An aspartate flanked by tyrosines on a helix marks one patch of the MmcQ-like protein from Burkholderiaceae, the target here (the sequence may be a single domain). The binder is a nanobody. Every structure and outcome below is a computed prediction, with no experimental check.

Target sequence: MVQKNDVVDDWRAFCLSMPAAIEDMPFGPEVLVYKVAGKVFALLAWQDEPPRMNLKCEPNLALSLRQEYPSVTGGYHMNKKHWNTVQLDGVIDEETIQDWVRASYDLVYLSLPKKIQQQMLSMTYEV

Starting nanobody: QVQLQESGGGLVQAGGSLRLSCAASGNKNLFYLSGWYRQAPGKEREFVAAIFHPHTVDYADSVKGRFTISRDNAKNTVYLQMNSLKPEDTAVYYCASGKRDYWGQGTQVTVSS

Modelled complex:
């Protein structure tokens, strides 16, 4: 049985491995918030049983995922049109949830002004 | 653990084209930032092109309009399409991923006049 702290630590590390990602606690320590260029792409409620993650999602896909997966619901305390909540209870395989984190990150990144997108690239590869 | 393998180099006449590939294995997040660099004999390694997934790209001035970097996410592979090649493009071409933490072994490109 995987320990809860191991699951939480693994998801923190995964979110932080996204390029230029930072971890923040703007609502206190109970929720970890992951941002790229100041925009949130994931929230992790690590103290919940099971832990939960809020992820941005295309609206039609968000509805479809909620119908397909009992562990997926409308974004808790978020815009339910654009955000899903995913239970990290082991029912949905890890790689699938990783793909959803990547999709959330992609949506947020593509919403940034093009100048900011270019600046991020320049800053990460230049000496 | 990340591994990068370049392919597609070779000998080509000036004005010709080559397509380099960089196949990657390991953590997919590290390949969001990928790039191509090159090193001619006796010179420092220089930047050629970079891509930040999904489509932000940048190029060295010397290759703009002639080279195109792209990525196939399904194959976890980054490409460099090199057109209108010149003798001064002759170099060993390396792909890199992450913040240049991971490098391939390099592939030789030789452009004859």
């Amino acid at each position: 049985m995987v320990q809860k702290n191991d699951v939480v630590d693994d998801w923190r590390a995964f979110c932080l491995s996204m390029p230029a990602a930072i971890e923040d606690m703007p609502f206190g320590p109970e929720v970890l918030v992951y941002k790229v260029a100041g925009k949130v792409f994931a929230l992790l409620a690590w103290q919940d049983e099971p832990p939960r993650m809020n992820l941005k999602c295309e609206p039609n896909l968000a509805l479809s995922l909620r119908q397909e997966y009992p562990s997926v619901t409308g974004g808790y305390h978020m815009n339910k049109k654009h955000w899903n909540t995913v239970q990290l209870d082991g029912v949905i395989d890890e790689e699938t949830i990783q793909d959803w984190v990547r999709a959330s990150y992609d949506l947020v990144y593509l919403s940034l002004p093009k100048k900011i997108q270019q600046q991020m690239l320049s800053m990460t590869y230049e000496v | 653990q990340v591994q990068l393998q370049e392919s597609g180099g070779g000998l080509v006449q000036a004005g010709g084209s080559l397509r380099l590939s960089c196949a990657a294995s390991g953590n997919k997040n590290l390949f969001y930032l990928s790039g191509w660099y090159r090193q001619a004999p006796g010179k420092e390694r220089e930047f050629v092109a970079a891509i930040f997934h999904p489509h932000t790209v940048d190029y060295a001035d010397s290759v703009k309009g002639r080279f195109t970097i792209s990525r196939d996410n399904a194959k976890n592979t980054v490409y460099l399409q090199m057109n209108s090649l010149k003798p001064e493009d002759t170099a060993v071409y390396y792909c890199a991923s992450g913040k240049r933490d991971y490098w391939g072994q390099g592939t030789q490109v030789t452009v004859s006049s």

Residues are numbered sequentially along each chain, without an antibody numbering scheme. Substitutions are always in the binder, and each variant is built on and compared with the current lead. At first that is the starting nanobody, which has no reliably modelled position on the target.

## Variant 1: K28L+L33F

For K28L+L33F, the predicted binding verdict is unfavorable. In CDR1, a lysine loses its charge and a leucine becomes aromatic. Neither design docks convincingly, so there are no contacts to explain the result. Both substitutions are dropped.

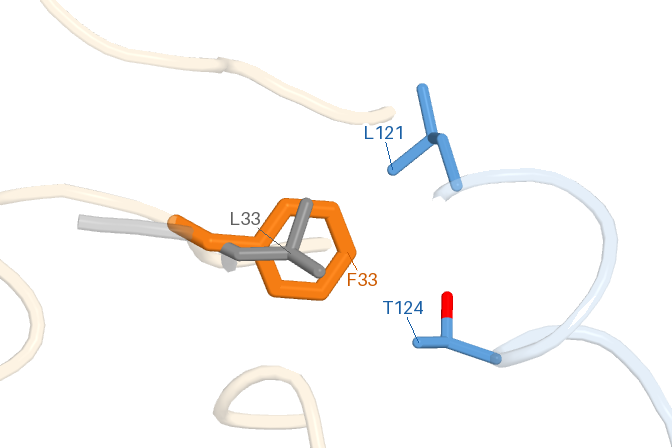
L33F near the target's L121 and T124, with the old binder laid onto the new pose; close-ups show old side chains in gray, new ones in orange and target residues in blue. Only one of the repeated predictions is pictured each time, with dashes for its possible hydrogen bonds; the text goes by what most predictions agree on, which may be fewer bonds.

## Variant 2: H53R

With H53R, binding is expected to be compromised. Arginine puts a longer, positively charged side chain in CDR2, but the placement of the binder stays uncertain. H53 is retained.

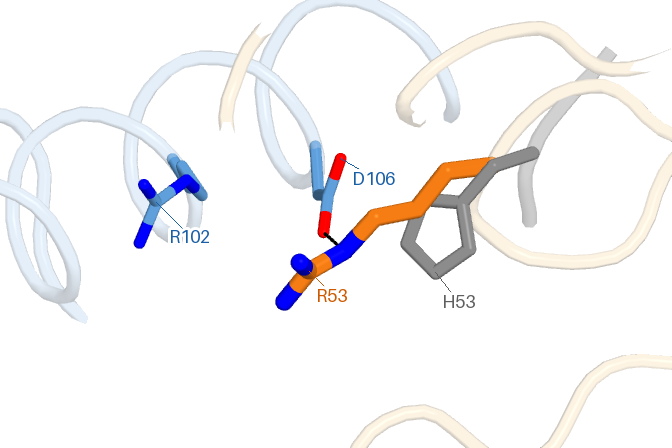
H53R with the target's R102 and D106.

## Variant 3: D58I+R100N

Against the current lead, D58I+R100N is predicted to be worse. It removes a negative charge from CDR2 and a positive one from CDR3. With no dependable pose to interpret, the cause is unclear, and neither is kept.

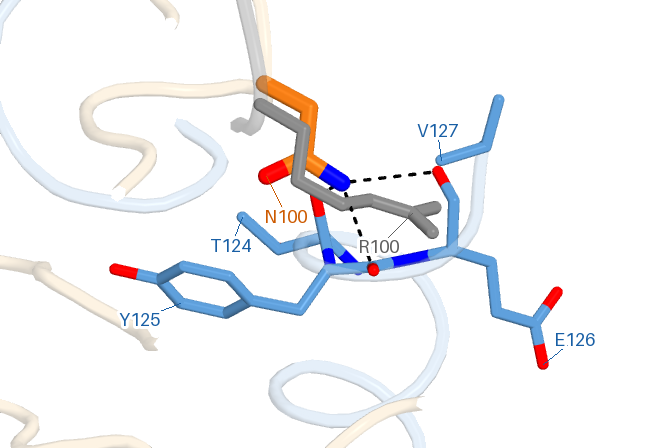
R100N near the target's T124, Y125, E126 and V127, with the old binder laid onto the new pose.

## Variant 4: A50G

The computed verdict on A50G is unfavorable. Glycine removes a methyl group at the start of CDR2 and allows more backbone flexibility. The binder still finds no settled position, and alanine stays.

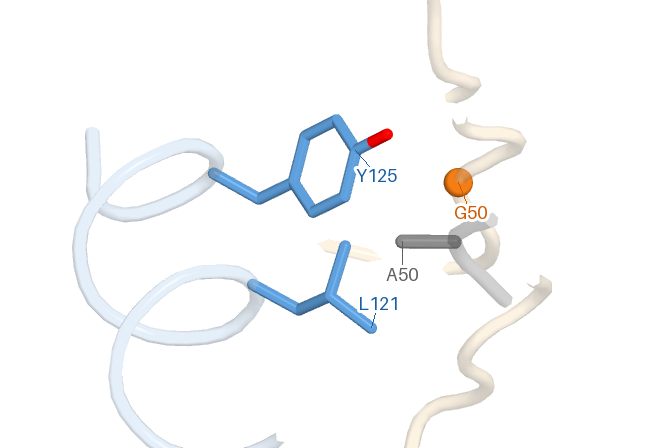
A50G with the target's L121 and Y125.

## Variant 5: F52D+D58I

Making F52D+D58I is predicted to weaken binding. Within CDR2, an aromatic ring becomes an acid and an acid becomes a hydrocarbon. Docking remains too uncertain to show what either does, and the starting nanobody is still the current lead.

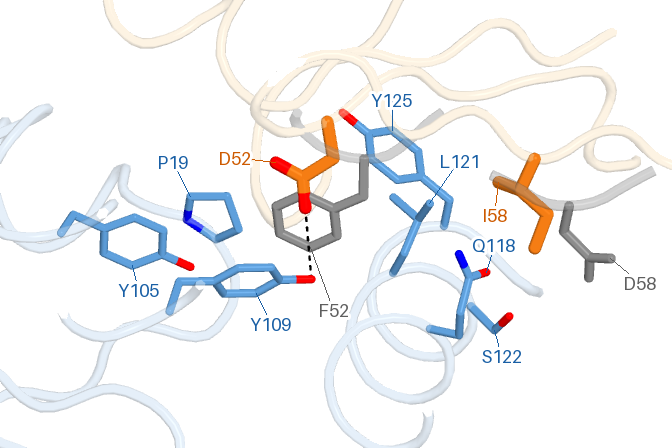
F52D+D58I with the target's P19, Y105, Y109, Q118, L121, S122 and Y125.

## Variant 6: S34M+P54A

Relative to the current lead, S34M+P54A is predicted to be better. The binder now takes a defined position on the target, although neither M34 in CDR1 nor A54 in CDR2 touches it consistently. The effect may be indirect: removing proline frees the backbone, and methionine could alter packing beneath the loops. Their contributions cannot be separated, and both are carried forward.

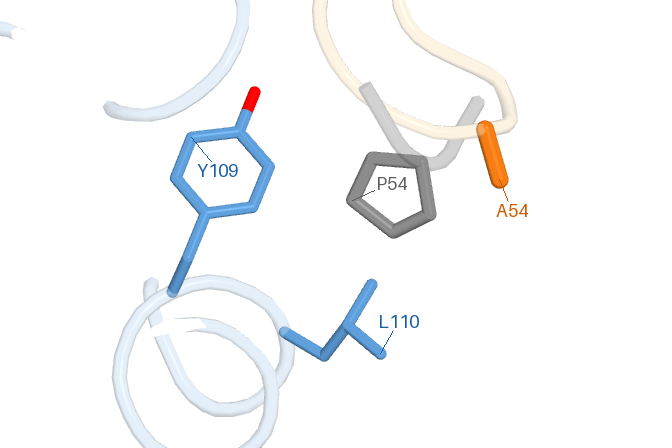
P54A with the target's Y109 and L110.

## Variant 7: H53W

For H53W, the modelled verdict is unfavorable. In the current lead, the binder's H53 hydrogen-bonds to the target's D106 and rests against D106, Y109 and L110, all on one helix. With tryptophan, the pose becomes unreliable. Arginine also fared worse here, which suggests that a compact hydrogen-bonding ring suits the position better than a larger side chain. H53 stays.

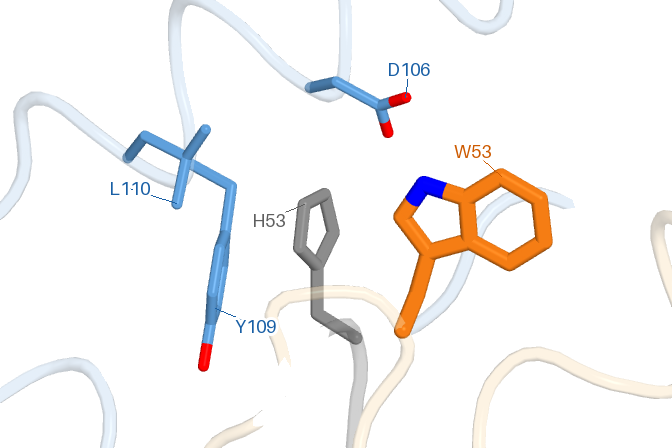
H53W with the target's D106, Y109 and L110, the variant laid onto the earlier design's pose.

## Variant 8: F52V

With F52V, binding is expected to suffer. The binder's F52 lies against the target's P19, Y109, M120 and L121, and the valine variant has no clear placement. A short, branched hydrocarbon probably gives up the ring's contacts while offering nothing in exchange. It is discarded.

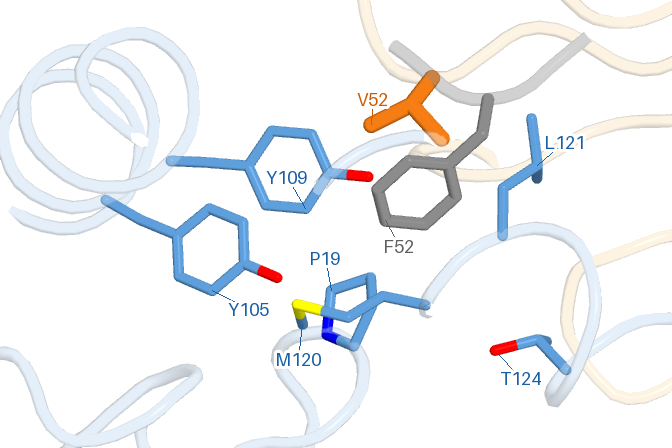
F52V with the target's P19, Y105, Y109, M120, L121 and T124.

## Variant 9: Y32A

Set against the current lead, Y32A is predicted to be far worse. The binder's Y32, in CDR1, packs against the target's loop residues M18 and P19 and helix residues Y105 and D106, and also hydrogen-bonds to D106. Alanine has neither ring nor hydroxyl, and the defined pose disappears. Tyrosine appears to be an anchor spanning loop and helix, and it is retained.

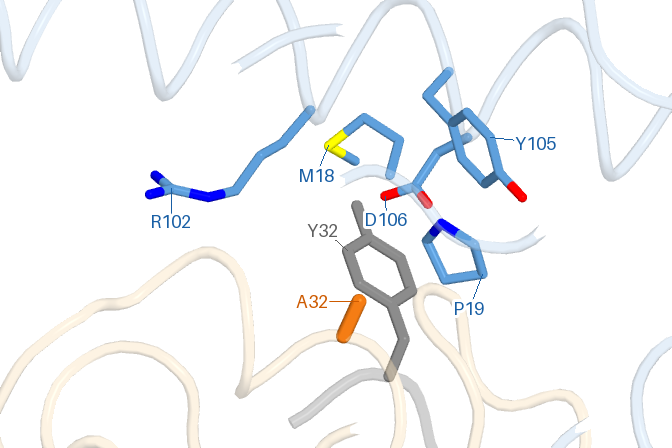
Y32A with the target's M18, P19, R102, Y105 and D106.

## Variant 10: F31L+D58I

The predicted verdict on F31L+D58I is unfavorable. The binder's F31 has no persistent target contact, while its D58 hydrogen-bonds to the target's Y125, which an isoleucine side chain cannot do. The variant no longer docks reliably. D58I has appeared in three poorer variants, but always with a partner, so its own cost is unknown. Neither substitution is kept.

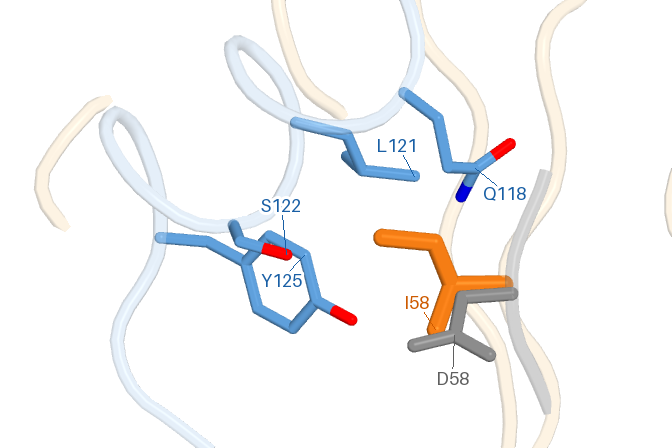
D58I with the target's Q118, L121, S122 and Y125, the variant laid onto the earlier design's pose.

## Variant 11: F52N

Making F52N is predicted to improve binding. The ring's packing against the target's P19, Y109, M120 and L121 gives way to a hydrogen bond from N52 to Y109. Neighbors shift too. The binder's A54 now meets the target's D106 and Y109, its H53 leaves Y109 and L110, and its L33 moves from Y125 to L121.

A neutral amide seems to suit the polar edge of the target's tyrosine. Valine has no side-chain group for such a bond, and aspartate brings a charge, though it was tried only alongside D58I in an undocked design. F52N joins the current lead.

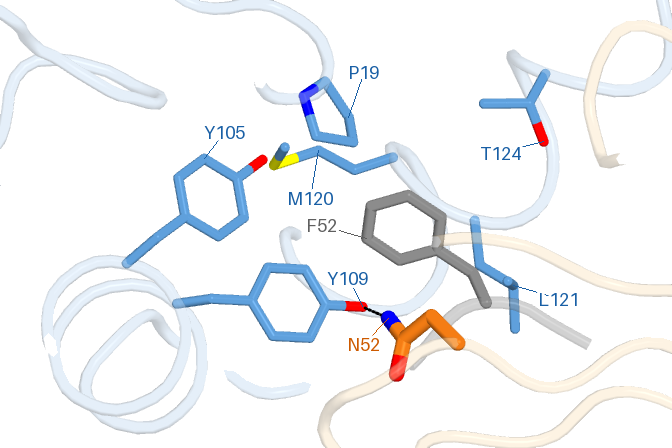
F52N with the target's P19, Y105, Y109, M120, L121 and T124.

## Variant 12: Y32L+D58A

Compared with the current lead, Y32L+D58A is computed to be far worse. It replaces the binder's Y32, with its packing and its hydrogen bond to the target's D106, and trims D58, which here lies against the target's L121. No trustworthy pose remains. The result resembles Y32A, but this pair alone cannot apportion the loss. Both are dropped.

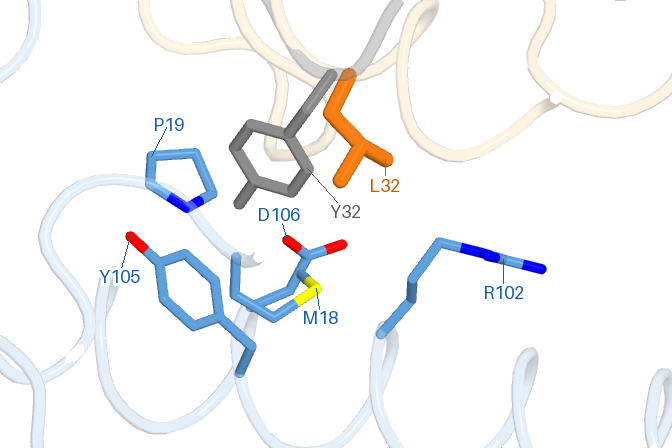
Y32L with the target's M18, P19, R102, Y105 and D106, the variant laid onto the earlier design's pose.

## Variant 13: N29F+Y32W

For N29F+Y32W, the predicted verdict is strongly unfavorable. The binder's N29, in CDR1, touches the target's F14 and hydrogen-bonds to S17 and R102. Phenylalanine has no polar side-chain atoms for those bonds, and tryptophan at 32 is bulkier than tyrosine and lacks its hydroxyl. Either could explain why the binder loses its placement. N29 and Y32 stay.

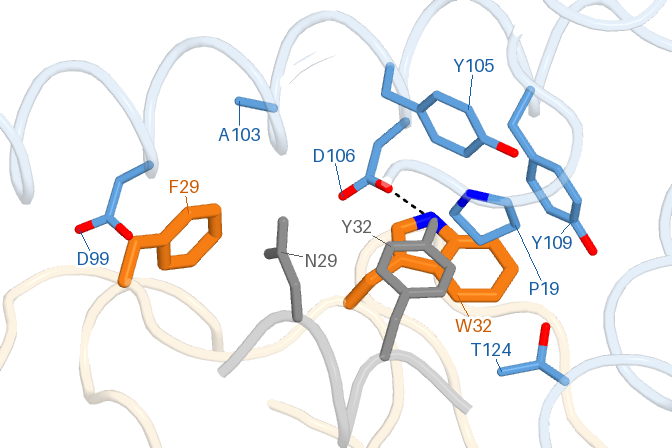
N29F+Y32W with the target's P19, D99, A103, Y105, D106, Y109 and T124.

## Variant 14: A50Q

With A50Q, binding is expected to be severely compromised. The binder's A50 sits against the target's Y125, and with glutamine the docking becomes uncertain. A long polar side chain may not fit there. Since glycine also did worse, albeit in the starting design, a small methyl group looks the best match of those tried. A50 is retained.

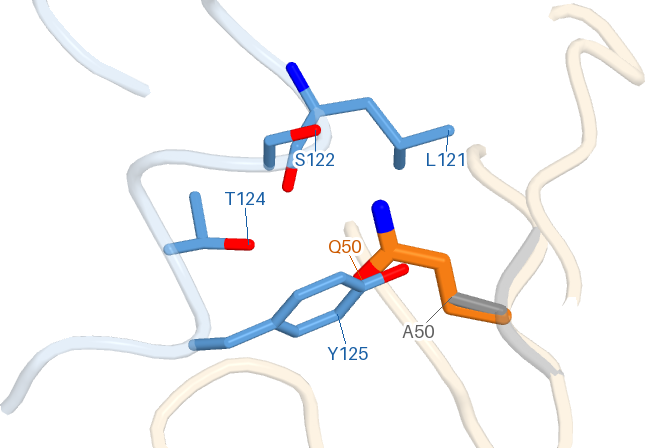
A50Q with the target's L121, S122, T124 and Y125, the variant laid onto the earlier design's pose.

## Variant 15: L30A+V57T

Against the current lead, L30A+V57T is predicted to be better. Binder position 30, in CDR1, has no lasting target contact before or after. Position 57, in CDR2, keeps its backbone hydrogen bond to the target's Q118. The contacts therefore do not explain the gain, though both substitutions may reduce exposed hydrophobic surface. The pair is carried forward.

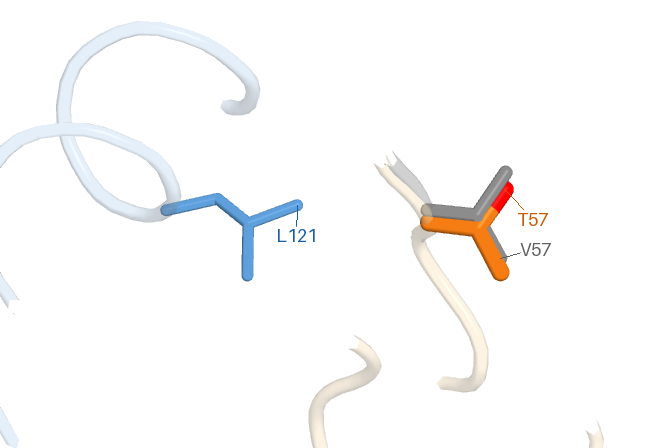
V57T with the target's L121.

## Variant 16: A54L

The computed verdict on A54L is strongly unfavorable. Leucine touches the same target residues as alanine now does: D106, Y109 and L110. However, the binder's Y32 loses both its hydrogen bond and its packing with D106, and its H53 leaves the target's R102. New contacts from the binder's Y32 to R102 and from its T56 to Q118 apparently do not compensate. The extra bulk probably pushes the binder off its seat on the helix, so A54 stays.

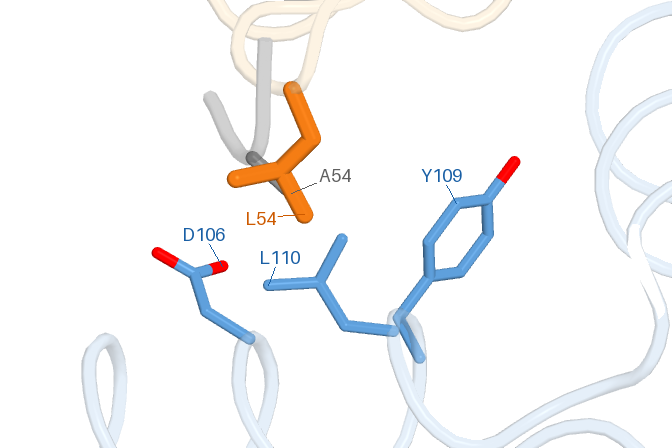
A54L with the target's D106, Y109 and L110.

## Variant 17: Y32L

Made alone, Y32L is predicted to weaken binding greatly. Tyrosine's contacts with the target's M18, P19, Y105 and D106 give way to an unsettled pose, so a large loss does not require D58A. Leucine is hydrophobic but has no flat ring or hydrogen-bonding group. Taken with the alanine and tryptophan variants, this suggests that the site favors tyrosine's particular shape and hydroxyl. Y32 is kept.

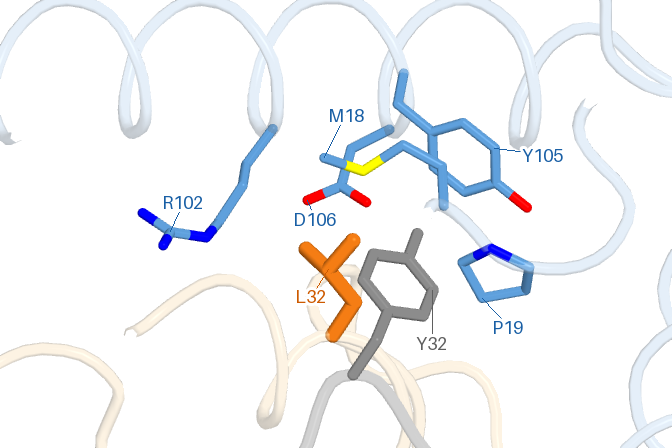
Y32L with the target's M18, P19, R102, Y105 and D106.

## Variant 18: L33P+G98N

Relative to the current lead, L33P+G98N is predicted to be worse. The binder's L33 lies against the target's L121 and T124, whereas proline touches P19 instead. In CDR3, G98 only grazes the target's T124 and Y125, and asparagine makes no regular contact.

Elsewhere, the binder's A50 reaches the target's L121, and its T56 packs and hydrogen-bonds with Q117. But its K28 loses a salt bridge to the target's E95, Y32 stops packing against D106, and H53 leaves R102. Either substitution could be shifting the loops, and neither is kept.

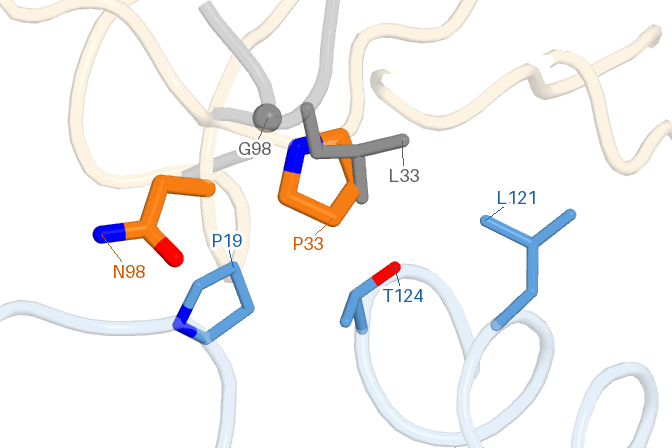
L33P+G98N with the target's P19, L121 and T124.

## Variant 19: L33E

For L33E, the predicted verdict is strongly favorable. Glutamate keeps the contact with the target's L121, gives up T124 and forms no salt bridge. The binder's T56 gains a hydrogen bond to the target's Y109, while its D58 and R100 both let go of Y125.

The new residue's own contacts do not explain so large a gain. Possibly its flexible stem covers L121 while the charged end faces water, letting CDR2 settle against Y109. Phenylalanine and proline offer no such polar end, though each was tried only in a pair. L33E is carried forward.

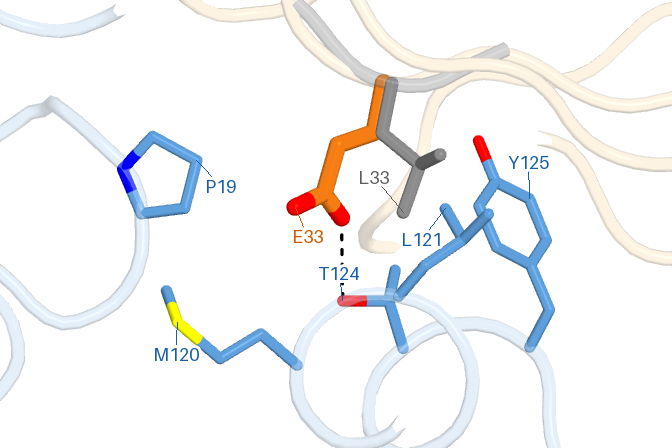
L33E with the target's P19, M120, L121, T124 and Y125.

## The final design

Variant 19 is the best design overall, carrying L30A+L33E+S34M+F52N+P54A+V57T. It is predicted to bind far better than the starting nanobody, with a confidently modelled interface formed by CDR1 and CDR2.

Final nanobody: QVQLQESGGGLVQAGGSLRLSCAASGNKNAFYEMGWYRQAPGKEREFVAAINHAHTTDYADSVKGRFTISRDNAKNTVYLQMNSLKPEDTAVYYCASGKRDYWGQGTQVTVSS

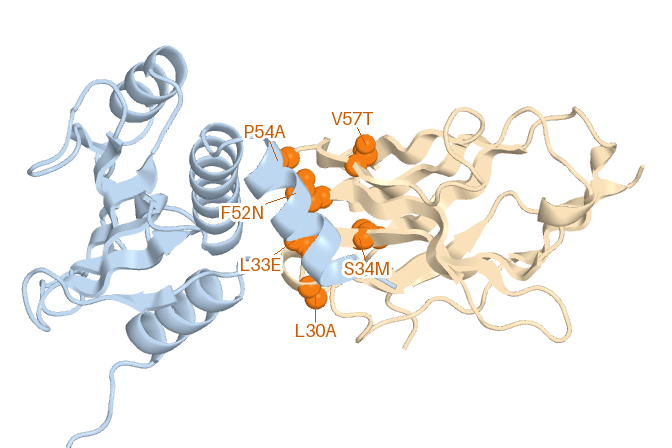
The whole final complex, with the target in pale blue, the binder in pale orange and side chains that differ from the start as orange spheres.

## What this target wants from a binder

The predictions favor a binder centered on the target's D106 and Y109. Tyrosine at binder position 32 has the strongest support, covering the target's M18, P19 and Y105 and hydrogen-bonding to D106. Histidine at 53 adds another bond to D106, and a small alanine at 54 fits against D106, Y109 and L110. Small, neutral polar side chains at 52 and 56, asparagine and threonine, hydrogen-bond to the target's Y109 while touching L121. Glutamate is favored over leucine at 33, also beside L121.

At the edges, the binder's N29 hydrogen-bonds to the target's S17, R102 and F14 backbone, and the backbone of its T57 bonds to Q118. The binder's K28 sits near the like-charged target residue R102, a possible liability that no single substitution tests.

The predictions argue against replacing Y32, enlarging positions 53 or 54, putting valine at 52, or swapping A50 for glycine or glutamine. Added hydrophobic bulk is not rewarded in these variants, and the favored design uses compact side chains that leave the hydrogen bonds to the target's D106 and Y109 in place.